A binder for this site on the target, a chaperone, had to cover nonpolar side chains that lay among charged ones. Leucine, valine and tyrosine offered surface to pack against, but nearby glutamate, arginine and lysine needed either polar partners or continued access to water. All structures and binding outcomes described here were computed, and none was measured.

Target sequence: MSEAVVRAIHGAGGVGALAKALGISYQAVQKWRRSGIPAERVLVVEKVSGISRSELRPDLYPPESPPSRTTRPIAANRRRA

Starting minibinder, 71 residues: SDFITETNKDDKRFLKKRRRRLRRLIRRAGAGNISPATLELRRQLRNVESAIDEVERELRRQRRKRLAAAQ

Computed backbone of the complex, before any changes:
């Protein structure tokens, strides 16, 4: 659903503010309420709105859930953290 | 702007990493595997591949705009 898109618009300060930050038209941002955010805009919208990429496009960026610790993170692979 | 372009390069990098992981999982499941779980992985892979194409297309468009403005 597009609740995350609505929150992203709000977090960026409104449709006009988000459109200006991205250098796109007001109408393009409005359309996202129905069509979702295009793949090429997801991370920029995350940066300007604070709404995570996983909320904006979970089909492209799965929510980070902690895996069971057993397979973990090769973040172990980064040695300590 | 440079900020948007750099962010799109990160988009591409992230999505390609996910594509590689999905391809690996599908390969390990076997070429003829039609289980529901494997079919879902293939669907996710198609979505990610389409997204990479969209991002790459946008990066080319940004580059063309930058070159045209430099004339």
């Amino acid at each position: 659903m597009s609740e995350a898109v609505v929150r992203a618009i709000h977090g960026a300060g409104g449709v006009g503010a988000l459109a200006k930050a991205l250098g796109i038209s007001y109408q393009a941002v409005q359309k996202w309420r129905r069509s979702g955010i295009p793949a090429e805009r997801v991370l920029v919208v995350e940066k300007v709105s604070g709404i995570s990429r996983s909320e904006l496009r979970p089909d492209l960026y799965p929510p980070e859930s902690p895996p069971s610790r057993t397979t973990r993170p090769i973040a172990a692979n980064r040695r300590r953290a | 702007s440079d900020f948007i372009t750099e962010t799109n390069k990160d988009d591409k990098r992230f999505l390609k990493k996910r594509r590689r992981r999905l391809r690996r999982l599908i390969r390990r499941a076997g070429a003829g595997n039609i289980s529901p779980a494997t079919l879902e992985l293939r669907r996710q892979l198609r979505n990610v591949e389409s997204a990479i194409d969209e991002v790459e297309r946008e990066l080319r468009r940004q580059r063309r705009k930058r070159l045209a403005a430099a004339q």

The starting design met the target with two helices. The first, from binder Phe3 to Arg18, ran across target Leu43, Val44 and Lys47 to a loop carrying Tyr61 and Pro62. The second, from binder Ala51 to Arg61, faced target Leu60, Ala39 and the charged pair Glu40 and Arg41. Each mutant was made from the best design so far, the incumbent, and compared with it.

For E58H, the predicted direction of binding was downward. Binder Glu58, on the second helix, had lain against target Glu40 despite their shared charge and had formed a salt bridge with Arg41. With histidine, the binder could not be placed reliably. A mostly neutral ring was probably a poor substitute for the carboxylate that paired with the arginine, even though it removed a repulsion. The starting design remained the incumbent.

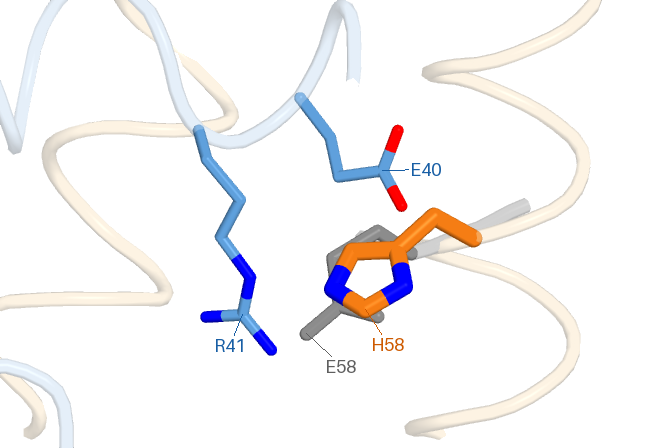
E58H beside target Glu40 and Arg41, with the old side chain in gray, the new one in orange and target residues in blue. In every panel, a dashed line is a polar contact in that particular model; a bond that most other predictions lack is treated as absent in the text.

E54D on the binder put predicted binding up against the incumbent. This second-helix position sat close to the like charge of target Glu40 both before and after the side chain was shortened by a methylene. The new contact appeared elsewhere, a hydrogen bond from binder Arg18 to the backbone of target Leu60. The shorter acid may have let the helices settle differently, although the local contacts did not explain the gain. Asp54 was carried forward.

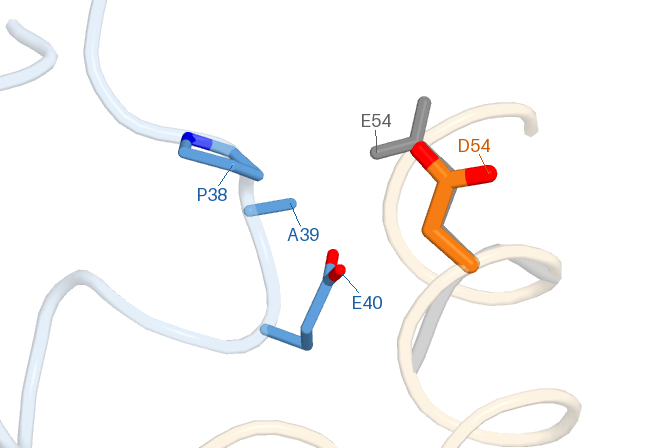
E54D shown with target Pro38, Ala39 and Glu40.

On a quick reading of the prediction, R18W seemed to hurt binding badly. In the incumbent, binder Arg18 on the first helix rested against target Pro62 and donated its hydrogen bond to the Leu60 backbone. The tryptophan mutant had no trustworthy bound arrangement. Its broad, rigid ring probably could not follow the target loop as a flexible arginine did, and the edit was dropped.

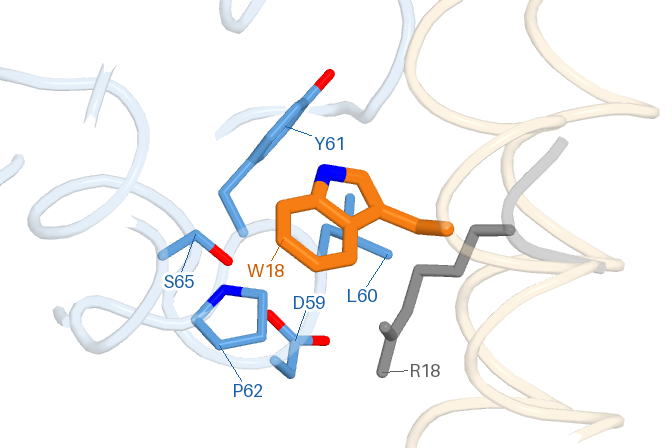
R18W shown with target Asp59, Leu60, Tyr61, Pro62 and Ser65.

The model output for A51I was severely impaired binding. Binder Ala51 on the second helix had set its methyl group against target Leu60, whereas the isoleucine mutant's position on the target was uncertain. Crowding was a plausible cause: where a helix approaches its partner closely, a larger, branched side chain can hold the surfaces apart even when both are nonpolar. Alanine stayed.

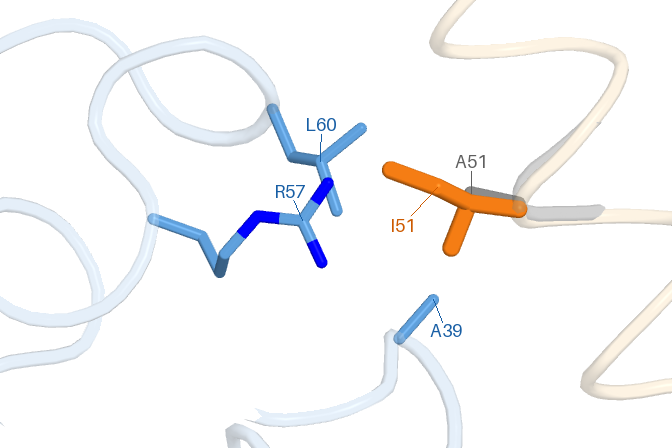
A51I laid onto the earlier design's pose, with target Ala39, Arg57 and Leu60.

When T7V was introduced, the computed verdict for binding was impairment. Binder Thr7 on the first helix had touched target Leu43, Val44 and Lys47, and had hydrogen-bonded to that lysine. Valine has nearly the same shape but carries a methyl in place of the hydroxyl, and it yielded no dependable complex. The comparison suggested that the hydroxyl mattered, so threonine was kept.

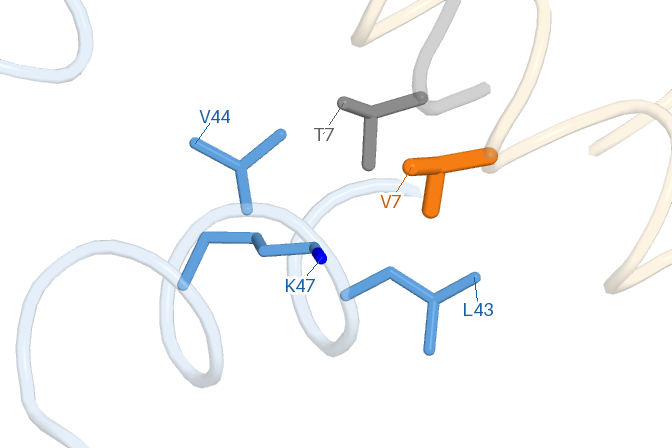
T7V shown with target Leu43, Val44 and Lys47.

The F14Y mutant was predicted to bind the target far better. In the incumbent, binder Phe14 on the first helix leaned on target Leu43, while the tyrosine packed against target Tyr61 instead. The added hydroxyl may have favored a ring position suited to aromatic packing, with its polar tip in water. That was only a partial explanation, since no hydrogen bond from it to the target appeared and phenylalanine had also reached Tyr61 in the starting design. Tyr14 joined Asp54 in the incumbent.

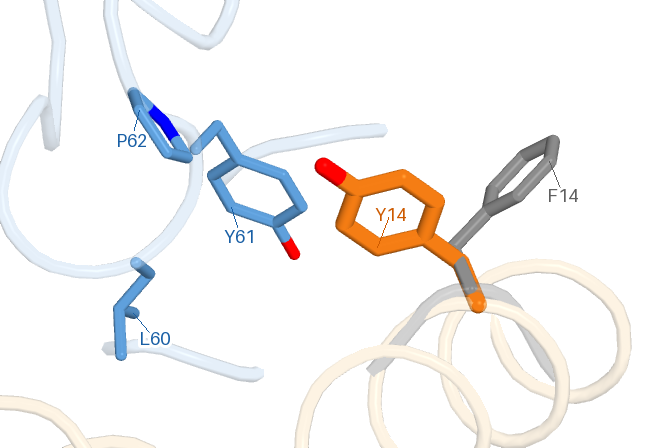
F14Y with the old binder laid onto the new pose, near target Leu60, Tyr61 and Pro62.

For N8D, the predicted direction of binding was steeply downward. Binder Asn8 on the first helix had hydrogen-bonded to the backbone of target Glu40, and the aspartate mutant could not be docked with any certainty. The edit preserved size but removed the amide donor and put a negative charge near the target's glutamate, either of which could have contributed. It was not kept.

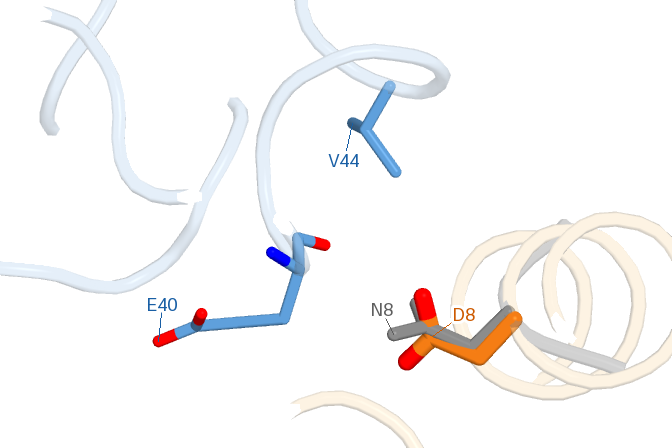
N8D laid onto the earlier design's pose, with target Glu40 and Val44.

D11F on the binder sent modelled binding far below the incumbent's. Binder Asp11, on the first helix, had both contacted target Leu43 and formed a hydrogen bond with Tyr61. Phenylalanine left the binding mode unresolved. Its ring could not replace that hydrogen bond and may also have been too large for the space, so aspartate remained.

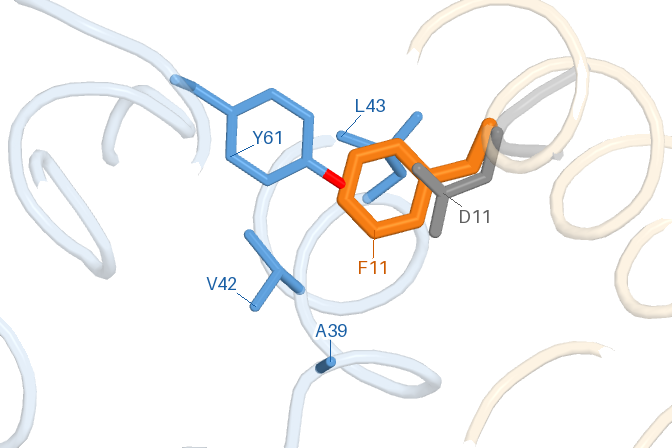
D11F laid onto the earlier design's pose, with target Ala39, Val42, Leu43 and Tyr61.

At a glance, R61K seemed to hurt predicted binding. Binder Arg61 on the second helix had been close to target Arg41, another positive residue, and lysine made no consistent contact with the target. Losing a like-charge neighbor might have been expected to help, so the contacts did not account for this result. The incumbent kept its arginine.

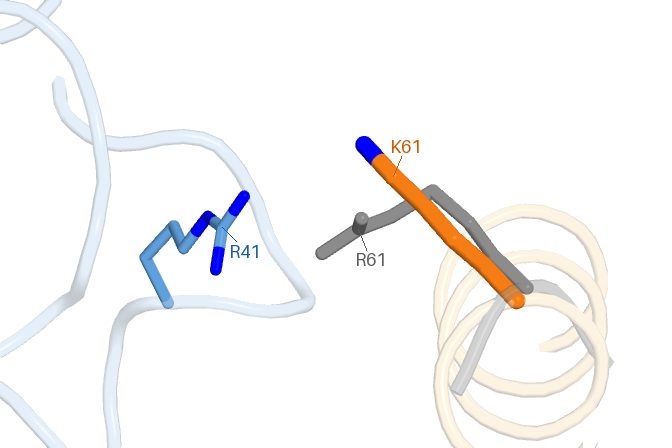
R61K shown with target Arg41.

For E58P, the model returned greatly impaired binding. The edit removed the binder carboxylate that paired with target Arg41, along with the side chain that lay on Glu40, and no credible placement emerged. Proline also lacks the backbone NH that a helix uses for hydrogen bonding. Distortion of the second helix could explain why the loss was larger than the one seen earlier with histidine. Glu58 was retained.

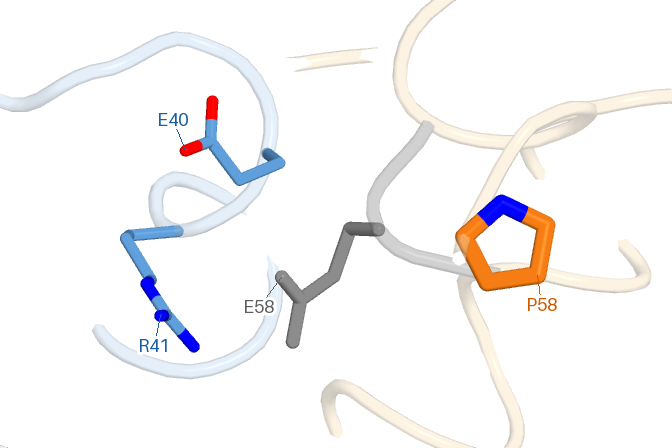
E58P laid onto the earlier design's pose, with target Glu40 and Arg41.

With D54I introduced, the predicted verdict was severe impairment of binding. Binder Asp54 had sat near the negative charge of target Glu40, yet removing that apparent repulsion left the complex poorly defined. Aspartate had outperformed glutamate here and now far outperformed isoleucine, which suggested a preference for a short, polar side chain over a longer or branched nonpolar one. Asp54 stayed in place.

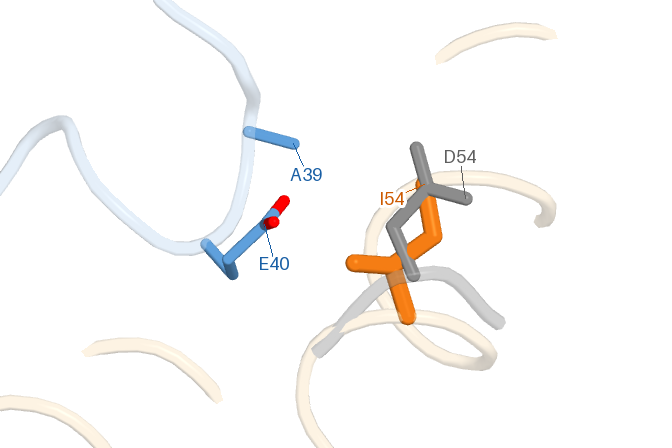
D54I shown with target Ala39 and Glu40.

The N8Q mutant probably bound much worse, going by the prediction. Glutamine retained the amide through which binder Asn8 had engaged the target Glu40 backbone, but the model could not settle on a bound geometry. The extra methylene may have carried the amide past its partner, leaving a polar group unsatisfied at the interface. The edit was discarded.

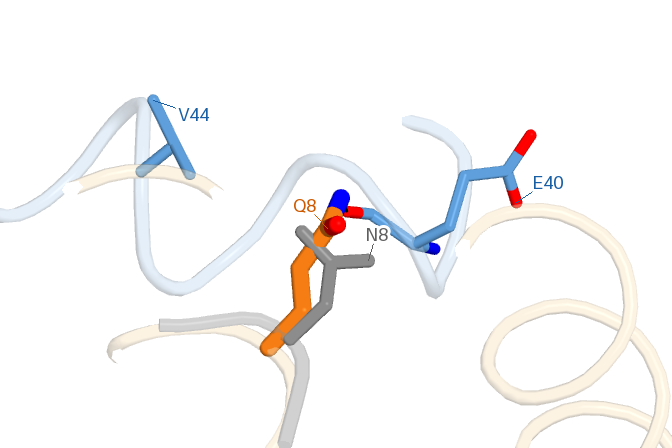
N8Q shown with target Glu40 and Val44.

For N8L, the computed direction of binding was upward. Binder position 8 gave up its hydrogen bond to the target Glu40 backbone, and leucine packed against that residue instead. Binder Asp54 also gained packing on Glu40. A glutamate has a nonpolar stem beneath its charge, and covering it may have more than repaid the lost bond. This reading also fitted aspartate and glutamine, which would have brought in polar groups without suitable partners. Leu8 was carried forward with Tyr14 and Asp54.

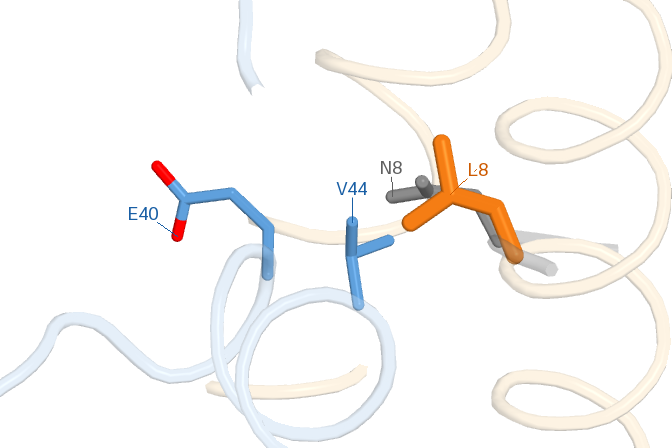
N8L shown with target Glu40 and Val44.

R18M on the binder brought predicted binding down relative to the incumbent. Methionine touched target Pro62 just as arginine did, but binder Asp54 lost its packing on target Glu40. The earlier hydrogen bond from binder Arg18 to target Leu60 was already absent in this incumbent, so its loss could not be blamed. Together with the tryptophan result, this suggested that arginine's reach or charge helped position the binder. Arg18 was kept.

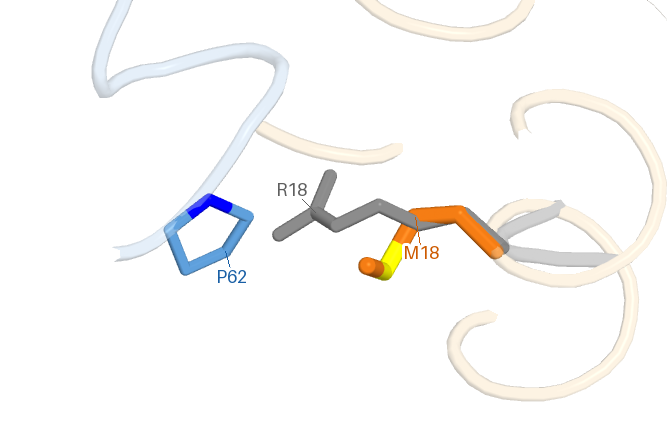
R18M with the old binder laid onto the new pose, beside target Pro62.

A quick pass on L15A showed what seemed a heavy loss of predicted binding. Binder Leu15 on the first helix had rested on target Tyr61, and trimming it to a methyl left no convincing complex. Alanine suits a helix well, so the likelier cause was the loss of nonpolar cover for the tyrosine ring. The leucine remained.

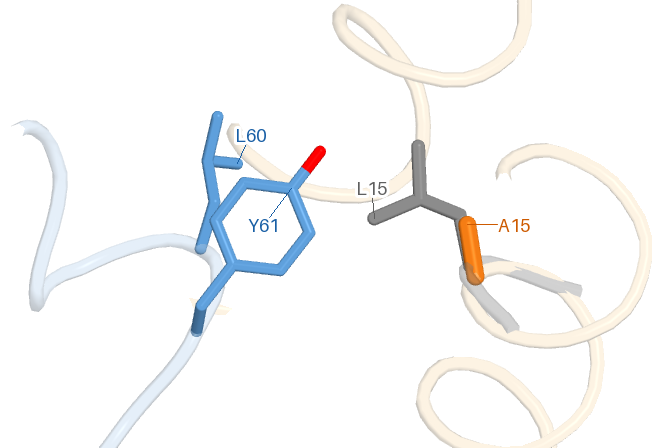
L15A laid onto the earlier design's pose, with target Leu60 and Tyr61.

The model output for D11V was strongly impaired binding. Valine preserved the contact with target Leu43 but lost the hydrogen bond to Tyr61, and the binder shifted. Binder Leu15 picked up target Leu60, while binder Phe3 came away from target Val44 and Lys47, and binder Ile4 from Val44. Both a small and a large nonpolar replacement had fared badly, suggesting that the Asp11 hydrogen bond held the first helix in register. The edit was rejected.

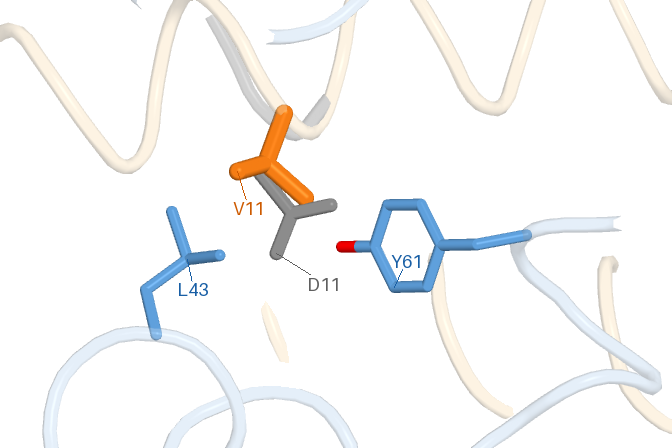
D11V with the old binder laid onto the new pose, near target Leu43 and Tyr61.

The best design overall carried N8L, F14Y and E54D. It was predicted to bind far better than the start, and its interface was modelled with confidence.

Final sequence: SDFITETLKDDKRYLKKRRRRLRRLIRRAGAGNISPATLELRRQLRNVESAIDDVERELRRQRRKRLAAAQ

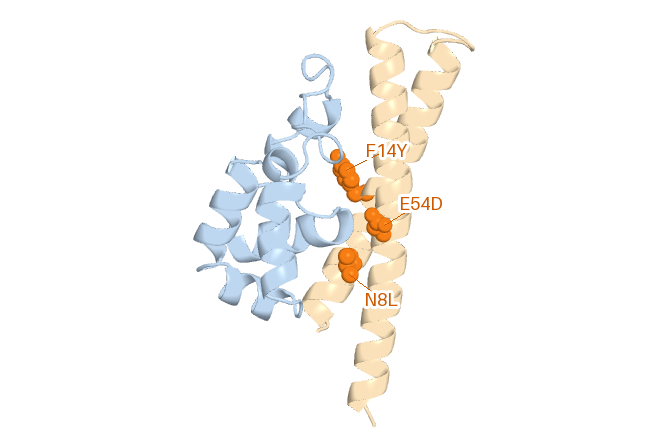
The whole final complex, with the target in pale blue, the binder in pale orange and the side chains that differ from the start as orange spheres.

The predictions favored a first helix that combined nonpolar packing with precisely placed hydrogen bonds. Binder Thr7 supplied a hydroxyl for target Lys47, and binder Asp11 a carboxylate for target Tyr61. That tyrosine was best covered by a tyrosine at binder position 14 and a full-sized leucine at 15. Leucine was preferred at position 8, against target Glu40, and arginine at 18, beside target Pro62. Binder Phe3 and Ile4 covered target Val44, though neither was varied.

On the second helix, the predictions favored a small residue at 51 against target Leu60, a short acid at 54, glutamate at 58 to pair with target Arg41, and arginine over lysine at 61. Binder Asn47 hydrogen-bonded to target Asp59 and binder Val55 lay on target Glu40, both untested. The changes to avoid were added bulk at 51, a nonpolar residue at 7 or 11, aspartate or glutamine at 8, truncation at 15, tryptophan or methionine at 18, and proline within the helix. A nearby like charge was not sufficient reason to replace a residue, since every edit that removed an acid facing target Glu40 lowered predicted binding.